The surface covered by this nanobody had an acidic helical face, a neighbouring stretch of strand, and hydrophobic side chains scattered across both and along nearby loops. It belonged to a Bacillota antitoxin of the MqsA family, from a type II toxin-antitoxin system. All structures and binding outcomes described here were predicted, and none was measured.

Target sequence: MDCIVCKGELIKKEINHIVDIEGQIIIIKNVPAEVCKQCGESFFENQVALRLEQIVEEIRSNKAEITIVNYYDKVA

Starting nanobody sequence: QVQLVESGGGLVQVGGSLRLSCVVSGSISSVSYMGWYRQAPGKRREMVADISSGGRTHYAGSVKGRFTISRDNAKKTSYLQMNNVKPEDTGVYYCRLETAGGYWGQGTQVTVSS

In silico complex, binder last:
Amino acid sequence: MDCIVCKGELIKKEINHIVDIEGQIIIIKNVPAEVCKQCGESFFENQVALRLEQIVEEIRSNKAEITIVNYYDKVA
Amino acid sequence: QVQLVESGGGLVQVGGSLRLSCVVSGSISSVSYMGWYRQAPGKRREMVADISSGGRTHYAGSVKGRFTISRDNAKKTSYLQMNNVKPEDTGVYYCRLETAGGYWGQGTQVTVSS
């Protein structure tokens, strides 16, 4: 598989996904991704992308300034 | 290497309509939020609307029912349709890509005249 940005090799690893939205920083840890060894771009499979969106939607209604959760569970 | 360019700002009469566009150059995550913020003189920048890559939308209470955010993922573009504008909608409108670090456009002026 080639990176669509630079054609470098993709490797599978877990990364932190960070969204900074409405003054809240949301960190979702241990997200399965493909990361380009050459340029560092990250890519998510469709099912992972959908779950990430669901997690963000559930959390963003909080009145917190920072929230850290694990991708595989929903402990705040 | 991510750049955001807003367009569509200008003068609009009270009760009128205006459509803003924001084009993103560079790579966008499949889990991205695109947003519109605005800043009136002497005020803090405030959220107006945002939209997920999956199409979920959120609006500030002051614009709900009057403004509509949309996006075209293939064109990497977000749109803010402003209807029934009010004097308090005057300000600089900024596009934002709401990912780690955040990216902002340069802003486009919207002025609502009576």

Residues are numbered sequentially along each chain, without an antibody scheme. In the binder's first complementarity-determining loop, CDR1, Val31 and Tyr33 lay between the target's strand and helix. CDR2 faced target Glu53, Glu57 and Arg60 on the helix, while CDR3 ran beside target Ile18, Asp20 and Ile21. Each mutant was made from, and compared with, the best design so far, called the baseline.

## Ser27Tyr and Gly54Ser

The predicted affinity of the Ser27Tyr/Gly54Ser mutant came out far ahead of the starting design's. Ser27 had only grazed target Val5 and Glu41, whereas tyrosine rested against both and reached Ile4 and Phe43. Ser54 added a hydrogen bond to target Glu53. Either gain could have mattered, and both mutations entered the baseline.

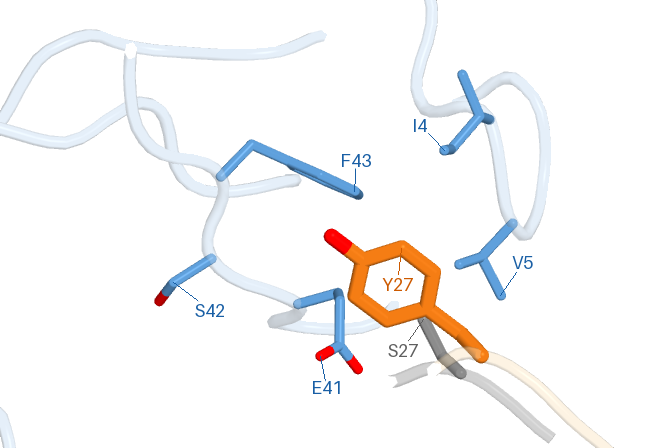
Ser27Tyr beside target Ile4, Val5, Glu41 and Phe43, with the old side chain gray, the new one orange and target residues blue. In every panel, a dashed line is a polar contact in that particular model; the description keeps to bonds found in a majority of the models.

## Ser30Ala and Gly101Arg

The verdict on Ser30Ala with Gly101Arg was weaker predicted binding. Ala30 gave up serine's faint contact with target Phe44, and Arg101 found no steady partner where glycine had brushed target Ile18. Such marginal contacts did little to explain the decline, and neither mutation was kept.

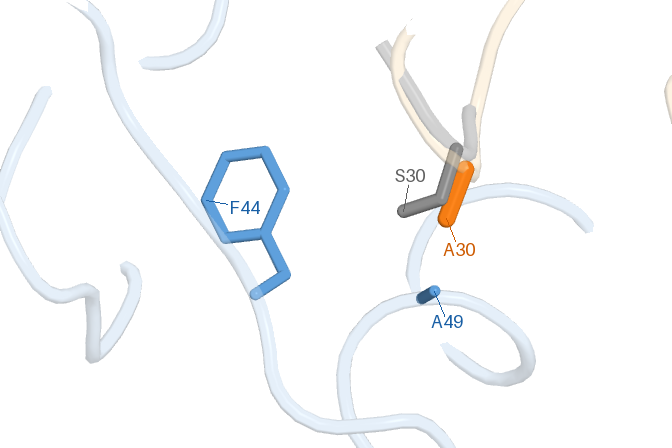
Ser30Ala near target Phe44 and Ala49.

## Tyr27Met and Ser54His

With Tyr27Met and Ser54His, modelled binding deteriorated relative to the baseline. Methionine still met target Ile4 and Val5 but let go of Glu41 and Phe43. His54 kept a hydrogen bond to target Glu53 and reached Leu50, while binder His58 lost its bond to target Arg60. Removing the broad ring at 27 was a plausible cause, though not isolated.

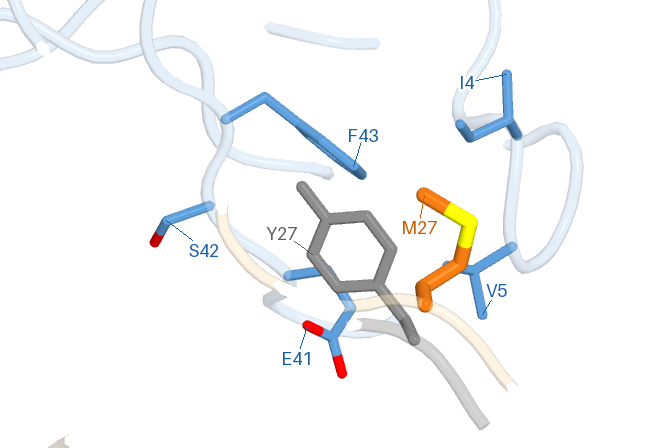
Tyr27Met beside target Ile4, Val5, Glu41 and Phe43.

## Val31Asp

The computed interaction between the target and the Val31Asp mutant suffered greatly. Valine had nestled among target His17, Phe44, Ala49 and Leu52; with aspartate, the nanobody could not be placed reliably. A carboxylate is costly to strip of water, and this largely nonpolar hollow probably offered little in return.

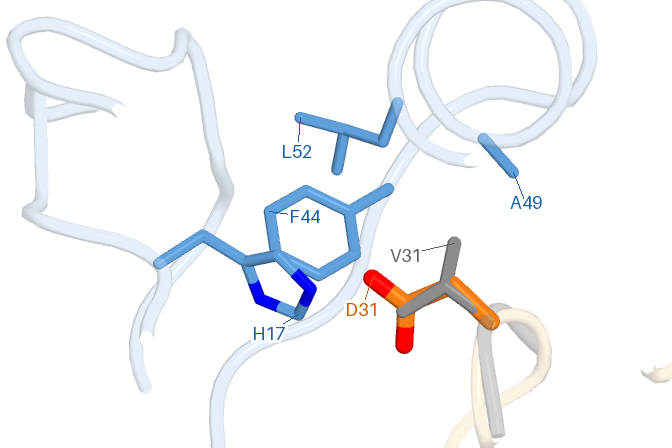
Val31Asp laid onto the baseline pose, among target His17, Phe44, Ala49 and Leu52.

## Tyr27Phe and Ser53Asn

For Tyr27Phe with Ser53Asn, binding was expected to rise. Phenylalanine covered the same target residues as tyrosine, suggesting that the hydroxyl was dispensable. Binder Asn53, like serine before it, only skimmed target Glu53, and binder Tyr33 lost some packing against target Glu57. The contacts left the gain unexplained, but the pair was carried into the baseline.

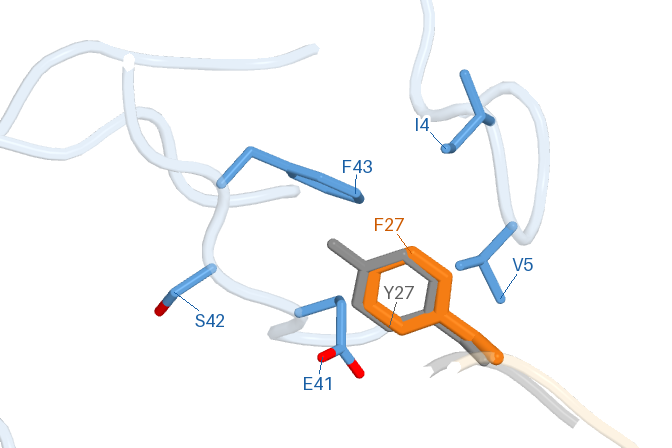
Tyr27Phe beside target Ile4, Val5, Glu41 and Phe43.

## Ser29Gln and Tyr33Ala

Next came Ser29Gln with Tyr33Ala, which sharply worsened predicted binding and left the bound arrangement uncertain. Ser29 had scarcely met target Phe44, but Tyr33 had spanned target Ile21 and Val56 and hydrogen-bonded to Glu57. Loss of the tyrosine therefore seemed the likelier cause, although the mutations were tested only together.

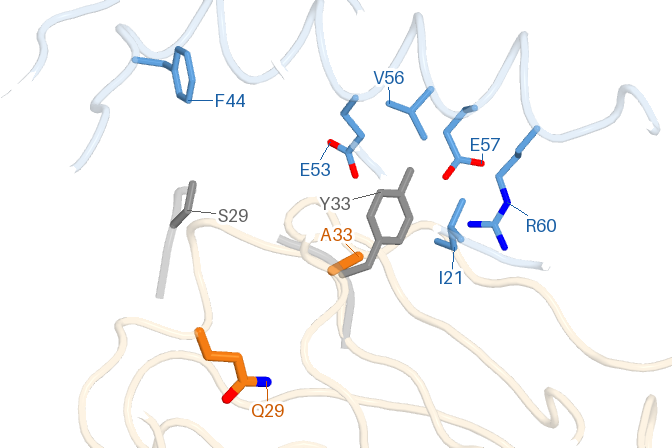
Tyr33Ala and Ser29Gln laid onto the baseline pose, with target Ile21, Phe44, Val56 and Glu57.

## Arg96Trp

In computed affinity, the Arg96Trp mutant finished far behind the baseline, and no dependable complex emerged. Arginine had hydrogen-bonded to the backbone of target Asp20. A rigid, neutral indole probably could not reproduce the reach of that flexible cation beside an acidic residue.

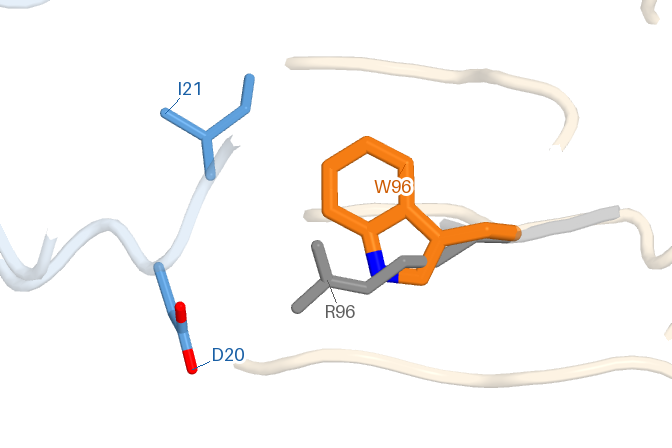
Arg96Trp laid onto the baseline pose, near target Asp20 and Ile21.

## Asp50Leu and Glu98Lys

The Asp50Leu/Glu98Lys mutant was predicted to bind far worse, with no well-defined placement. Asp50 had formed a salt bridge with target Arg60, despite lying near the like-charged Glu22. Glu98 had leaned on target Val19 and bonded to the Asp20 backbone. Losing either acid's interactions could have been responsible.

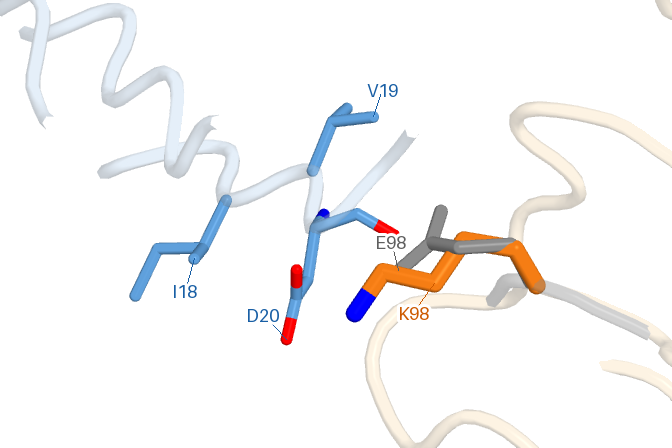
Glu98Lys laid onto the baseline pose, along target Ile18, Val19 and Asp20.

## Ser52Gln

With Ser52Gln, modelled binding deteriorated severely, and the geometry of the complex became doubtful. Serine had sat against target Glu53 and hydrogen-bonded to it. Glutamine can also donate hydrogen bonds, so the difficulty probably lay in fitting its greater length so close to the helix.

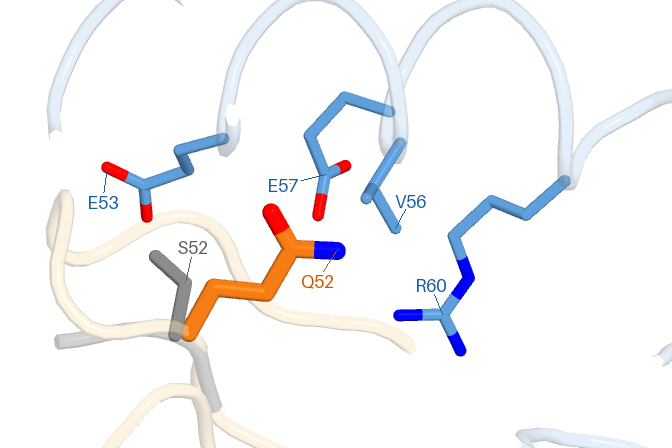
Ser52Gln laid onto the baseline pose, facing target Glu53, Val56, Glu57 and Arg60.

## Tyr33Arg and Arg56Tyr

The target's predicted interaction with the Tyr33Arg/Arg56Tyr mutant suffered. Arg33 retained the packing on target Ile21 and Val56 and formed a salt bridge with Glu57, but brought its charge near Arg60. Tyr56 extended contact from target Glu57 to Glu53 and Gln54. Elsewhere, the binder's Asn53 backbone bonded to target Glu53, and Val31 parted from target Leu52. Repulsion and lost packing may have outweighed the gains.

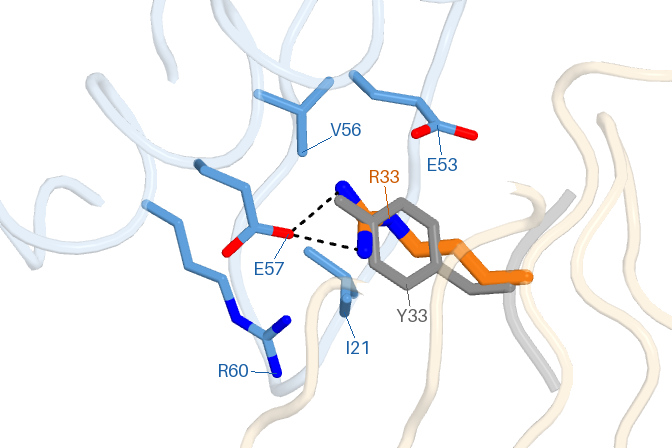
Tyr33Arg among target Ile21, Val56, Glu57 and Arg60.

## Phe27His and Arg56His

For Phe27His with Arg56His, the model expected binding to fall. His27 stayed against target Val5, Glu41 and Phe43 but lost Ile4. His56 still met target Glu57, and the binder's Asn53 backbone gained a bond to target Glu53. The smaller, more polar ring at 27 or the reduced positive charge at 56 could each have contributed.

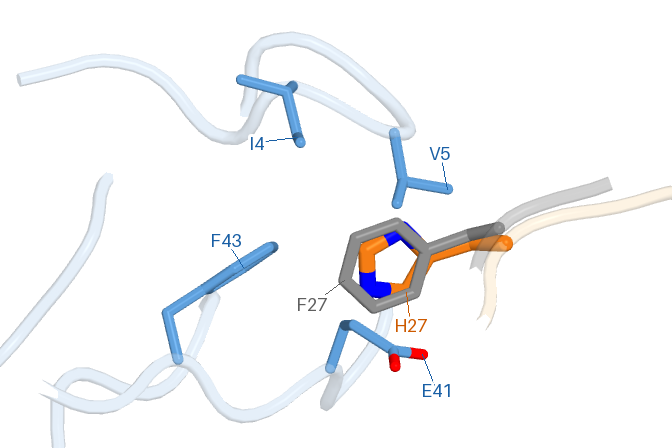
Phe27His beside target Ile4, Val5, Glu41 and Phe43.

## Phe27Ser and Ser54Gly

Then came the reversions Phe27Ser and Ser54Gly, which greatly worsened predicted binding. The aromatic cover over target Ile4, Val5, Glu41 and Phe43 disappeared, as did Ser54's hydrogen bonding to target Glu53. New contacts from binder Tyr37 to the target's Glu22 backbone, and from Arg96 to target Asp20, evidently did not compensate.

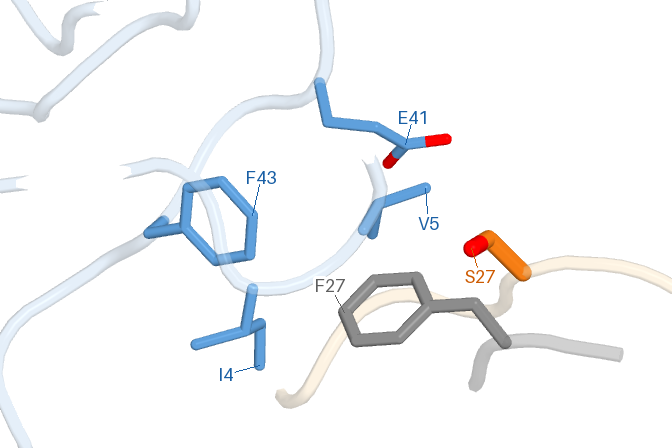
Phe27Ser beside target Ile4, Val5, Glu41 and Phe43.

## Gly55Asn

Set against the baseline, the predicted affinity of the Gly55Asn mutant came out behind. Glycine had just brushed target Glu53, asparagine made no lasting contact, and binder Tyr37 gained a bond to the target's Glu22 backbone. These changes did not account for the loss; the loop may have depended on glycine's conformational freedom.

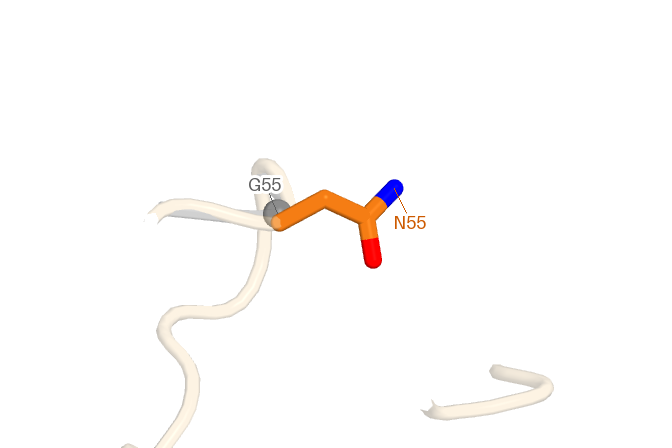
Gly55Asn, with no target residue near enough to be drawn.

## Tyr33Arg and Asp50His

The verdict on Tyr33Arg with Asp50His was much weaker computed binding, without a trustworthy bound structure. The mutant lacked both the ring that had covered target Ile21 and Val56 and the acid that had paired with Arg60. Arg33 had been less damaging alongside Tyr56, which hinted at an added cost from losing Asp50.

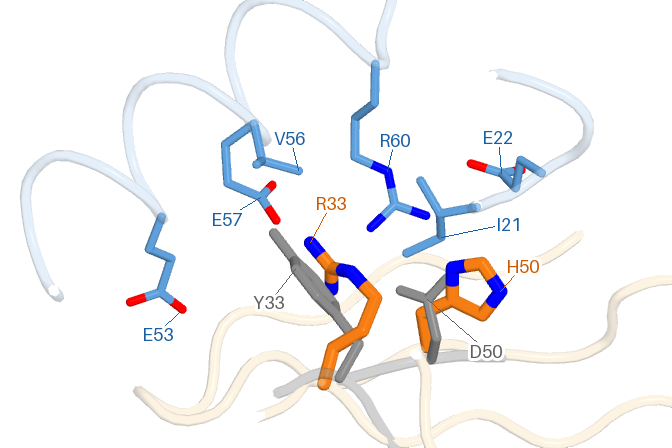
Tyr33Arg and Asp50His laid onto the baseline pose, with target Ile21, Glu22, Val56, Glu57 and Arg60.

## Ser30Gly

With Ser30Gly, predicted binding declined from the baseline. Serine had lightly touched target Phe44 and Ala49, and glycine, like alanine earlier, stayed near only Ala49. So small a difference was an incomplete explanation, and the hydroxyl may also have helped to shape CDR1.

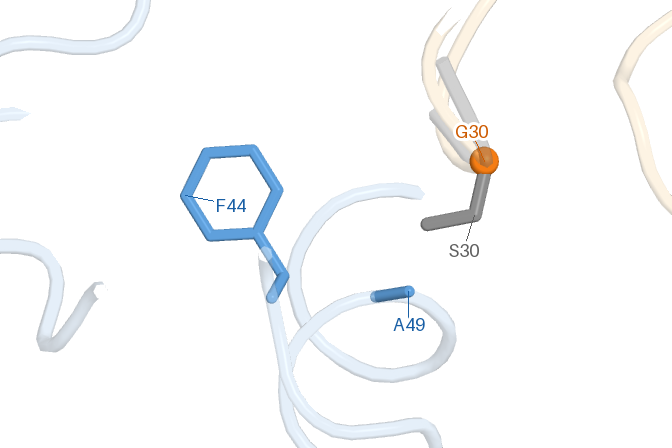
Ser30Gly near target Phe44 and Ala49.

## His58Asp and Glu98Tyr

The modelled interaction of the His58Asp/Glu98Tyr mutant with the target suffered badly, and its position was unresolved. His58 had hydrogen-bonded to target Glu57 and rested against it and Arg60, while Glu98 had engaged target Val19 and Asp20. With partners of both helix and strand altered, the effects could not be separated.

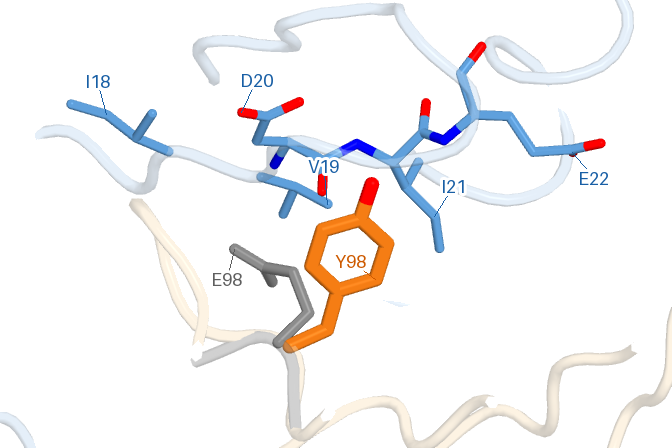
Glu98Tyr laid onto the baseline pose, along target Ile18 through Glu22.

## Tyr33Leu and Asp50Arg

For Tyr33Leu with Asp50Arg, binding was expected to fall steeply, and no convincing complex was obtained. Leucine lacked the hydroxyl that had bonded to target Glu57, and arginine replaced the acidic partner of target Arg60 with a like charge. Either change could have unsettled contact with the helix.

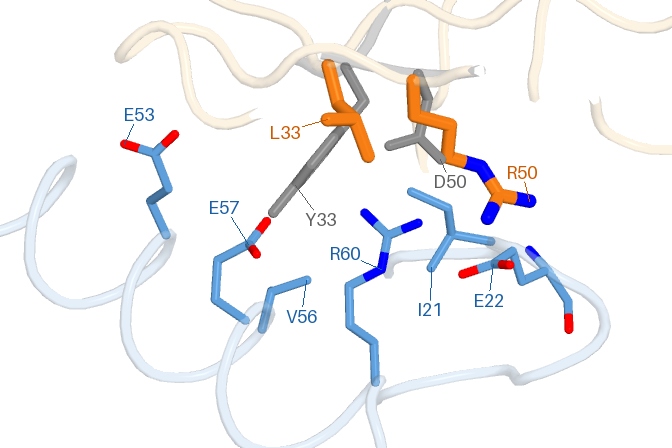
Tyr33Leu and Asp50Arg laid onto the baseline pose, with target Ile21, Glu22, Val56, Glu57 and Arg60.

## His58Asp

His58Asp, taken alone, greatly worsened predicted binding and gave no reliable placement, so it needed no accompanying change at 98 to do so. Histidine had bonded to target Glu57 and lain against Arg60. Aspartate probably met repulsion from Glu57 that the nearby arginine could not offset.

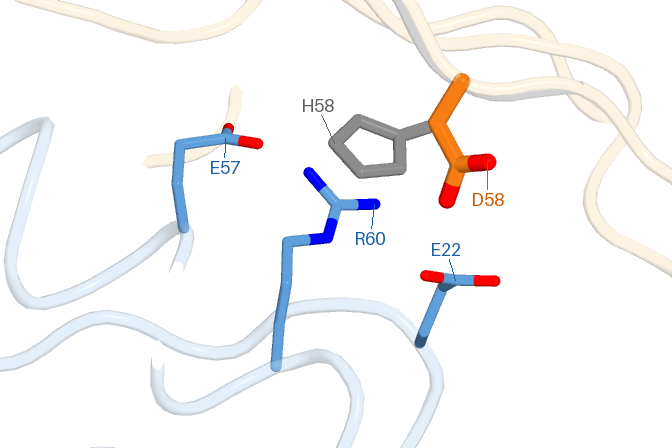
His58Asp laid onto the baseline pose, near target Glu22, Glu57 and Arg60.

## Val31Phe

The predicted affinity of the Val31Phe mutant came out ahead of the baseline's. The ring kept target His17, Phe44 and Leu52, gave up Ala49, and reached Val19, Glu53 and Val56. Binder Ser30 now bonded to the target's Phe44 backbone, and the backbones of binder Asn53 and Thr99 bonded to target Glu53 and His17, respectively. The hollow apparently had room for more hydrophobic bulk, and the mutation was kept.

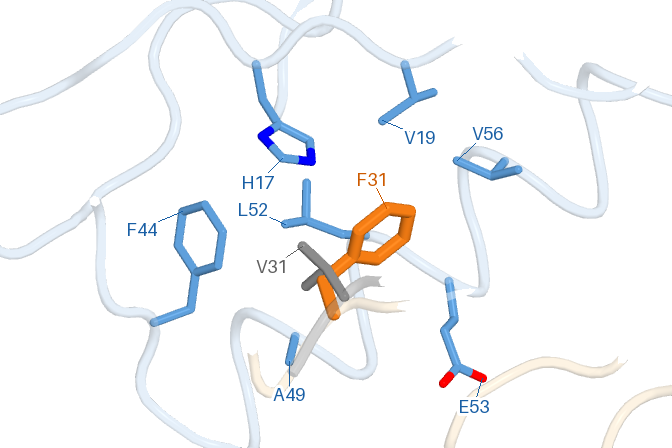
Val31Phe among target His17, Val19, Phe44, Leu52, Glu53 and Val56.

## The resulting design

The best design overall carried Ser27Phe, Val31Phe, Ser53Asn and Gly54Ser. Its interface was modelled with confidence, and it was predicted to bind far better than the starting nanobody.

Final sequence: QVQLVESGGGLVQVGGSLRLSCVVSGFISSFSYMGWYRQAPGKRREMVADISNSGRTHYAGSVKGRFTISRDNAKKTSYLQMNNVKPEDTGVYYCRLETAGGYWGQGTQVTVSS

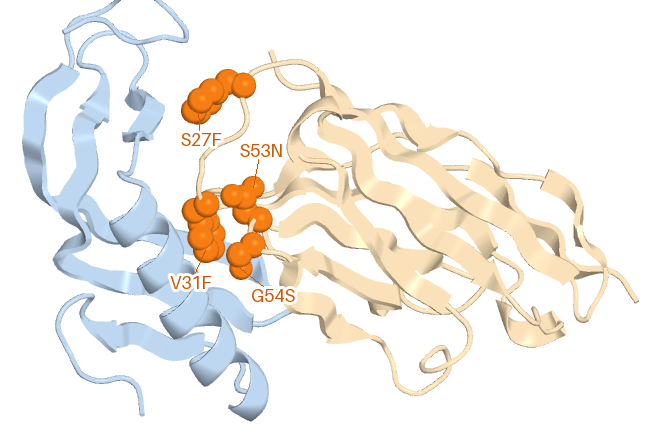
The final complex, with the target pale blue, the binder pale orange and side chains that differ from the start as orange spheres.

The predictions favored an aromatic CDR1: phenylalanine or tyrosine at 27 over target Ile4, Val5 and Phe43, phenylalanine at 31 between strand and helix, and Tyr33 combining nonpolar packing with a bond to target Glu57. Against the charged helix, they favored small hydroxyl side chains at 52 and 54 for target Glu53, Asp50 for target Arg60, and His58 for target Glu57 and Arg60. Binder Arg96 and Glu98 held the strand through the backbone of target Asp20.

Single mutations argued against an acid at 31 or 58, a longer side chain at 52 and a bulky ring at 96. They also favored leaving Ser30 and Gly55 alone, despite their slender contacts at the time. Less decisively, paired mutations argued against replacing Tyr33 or Asp50, and against a smaller, more polar or nonaromatic residue at 27.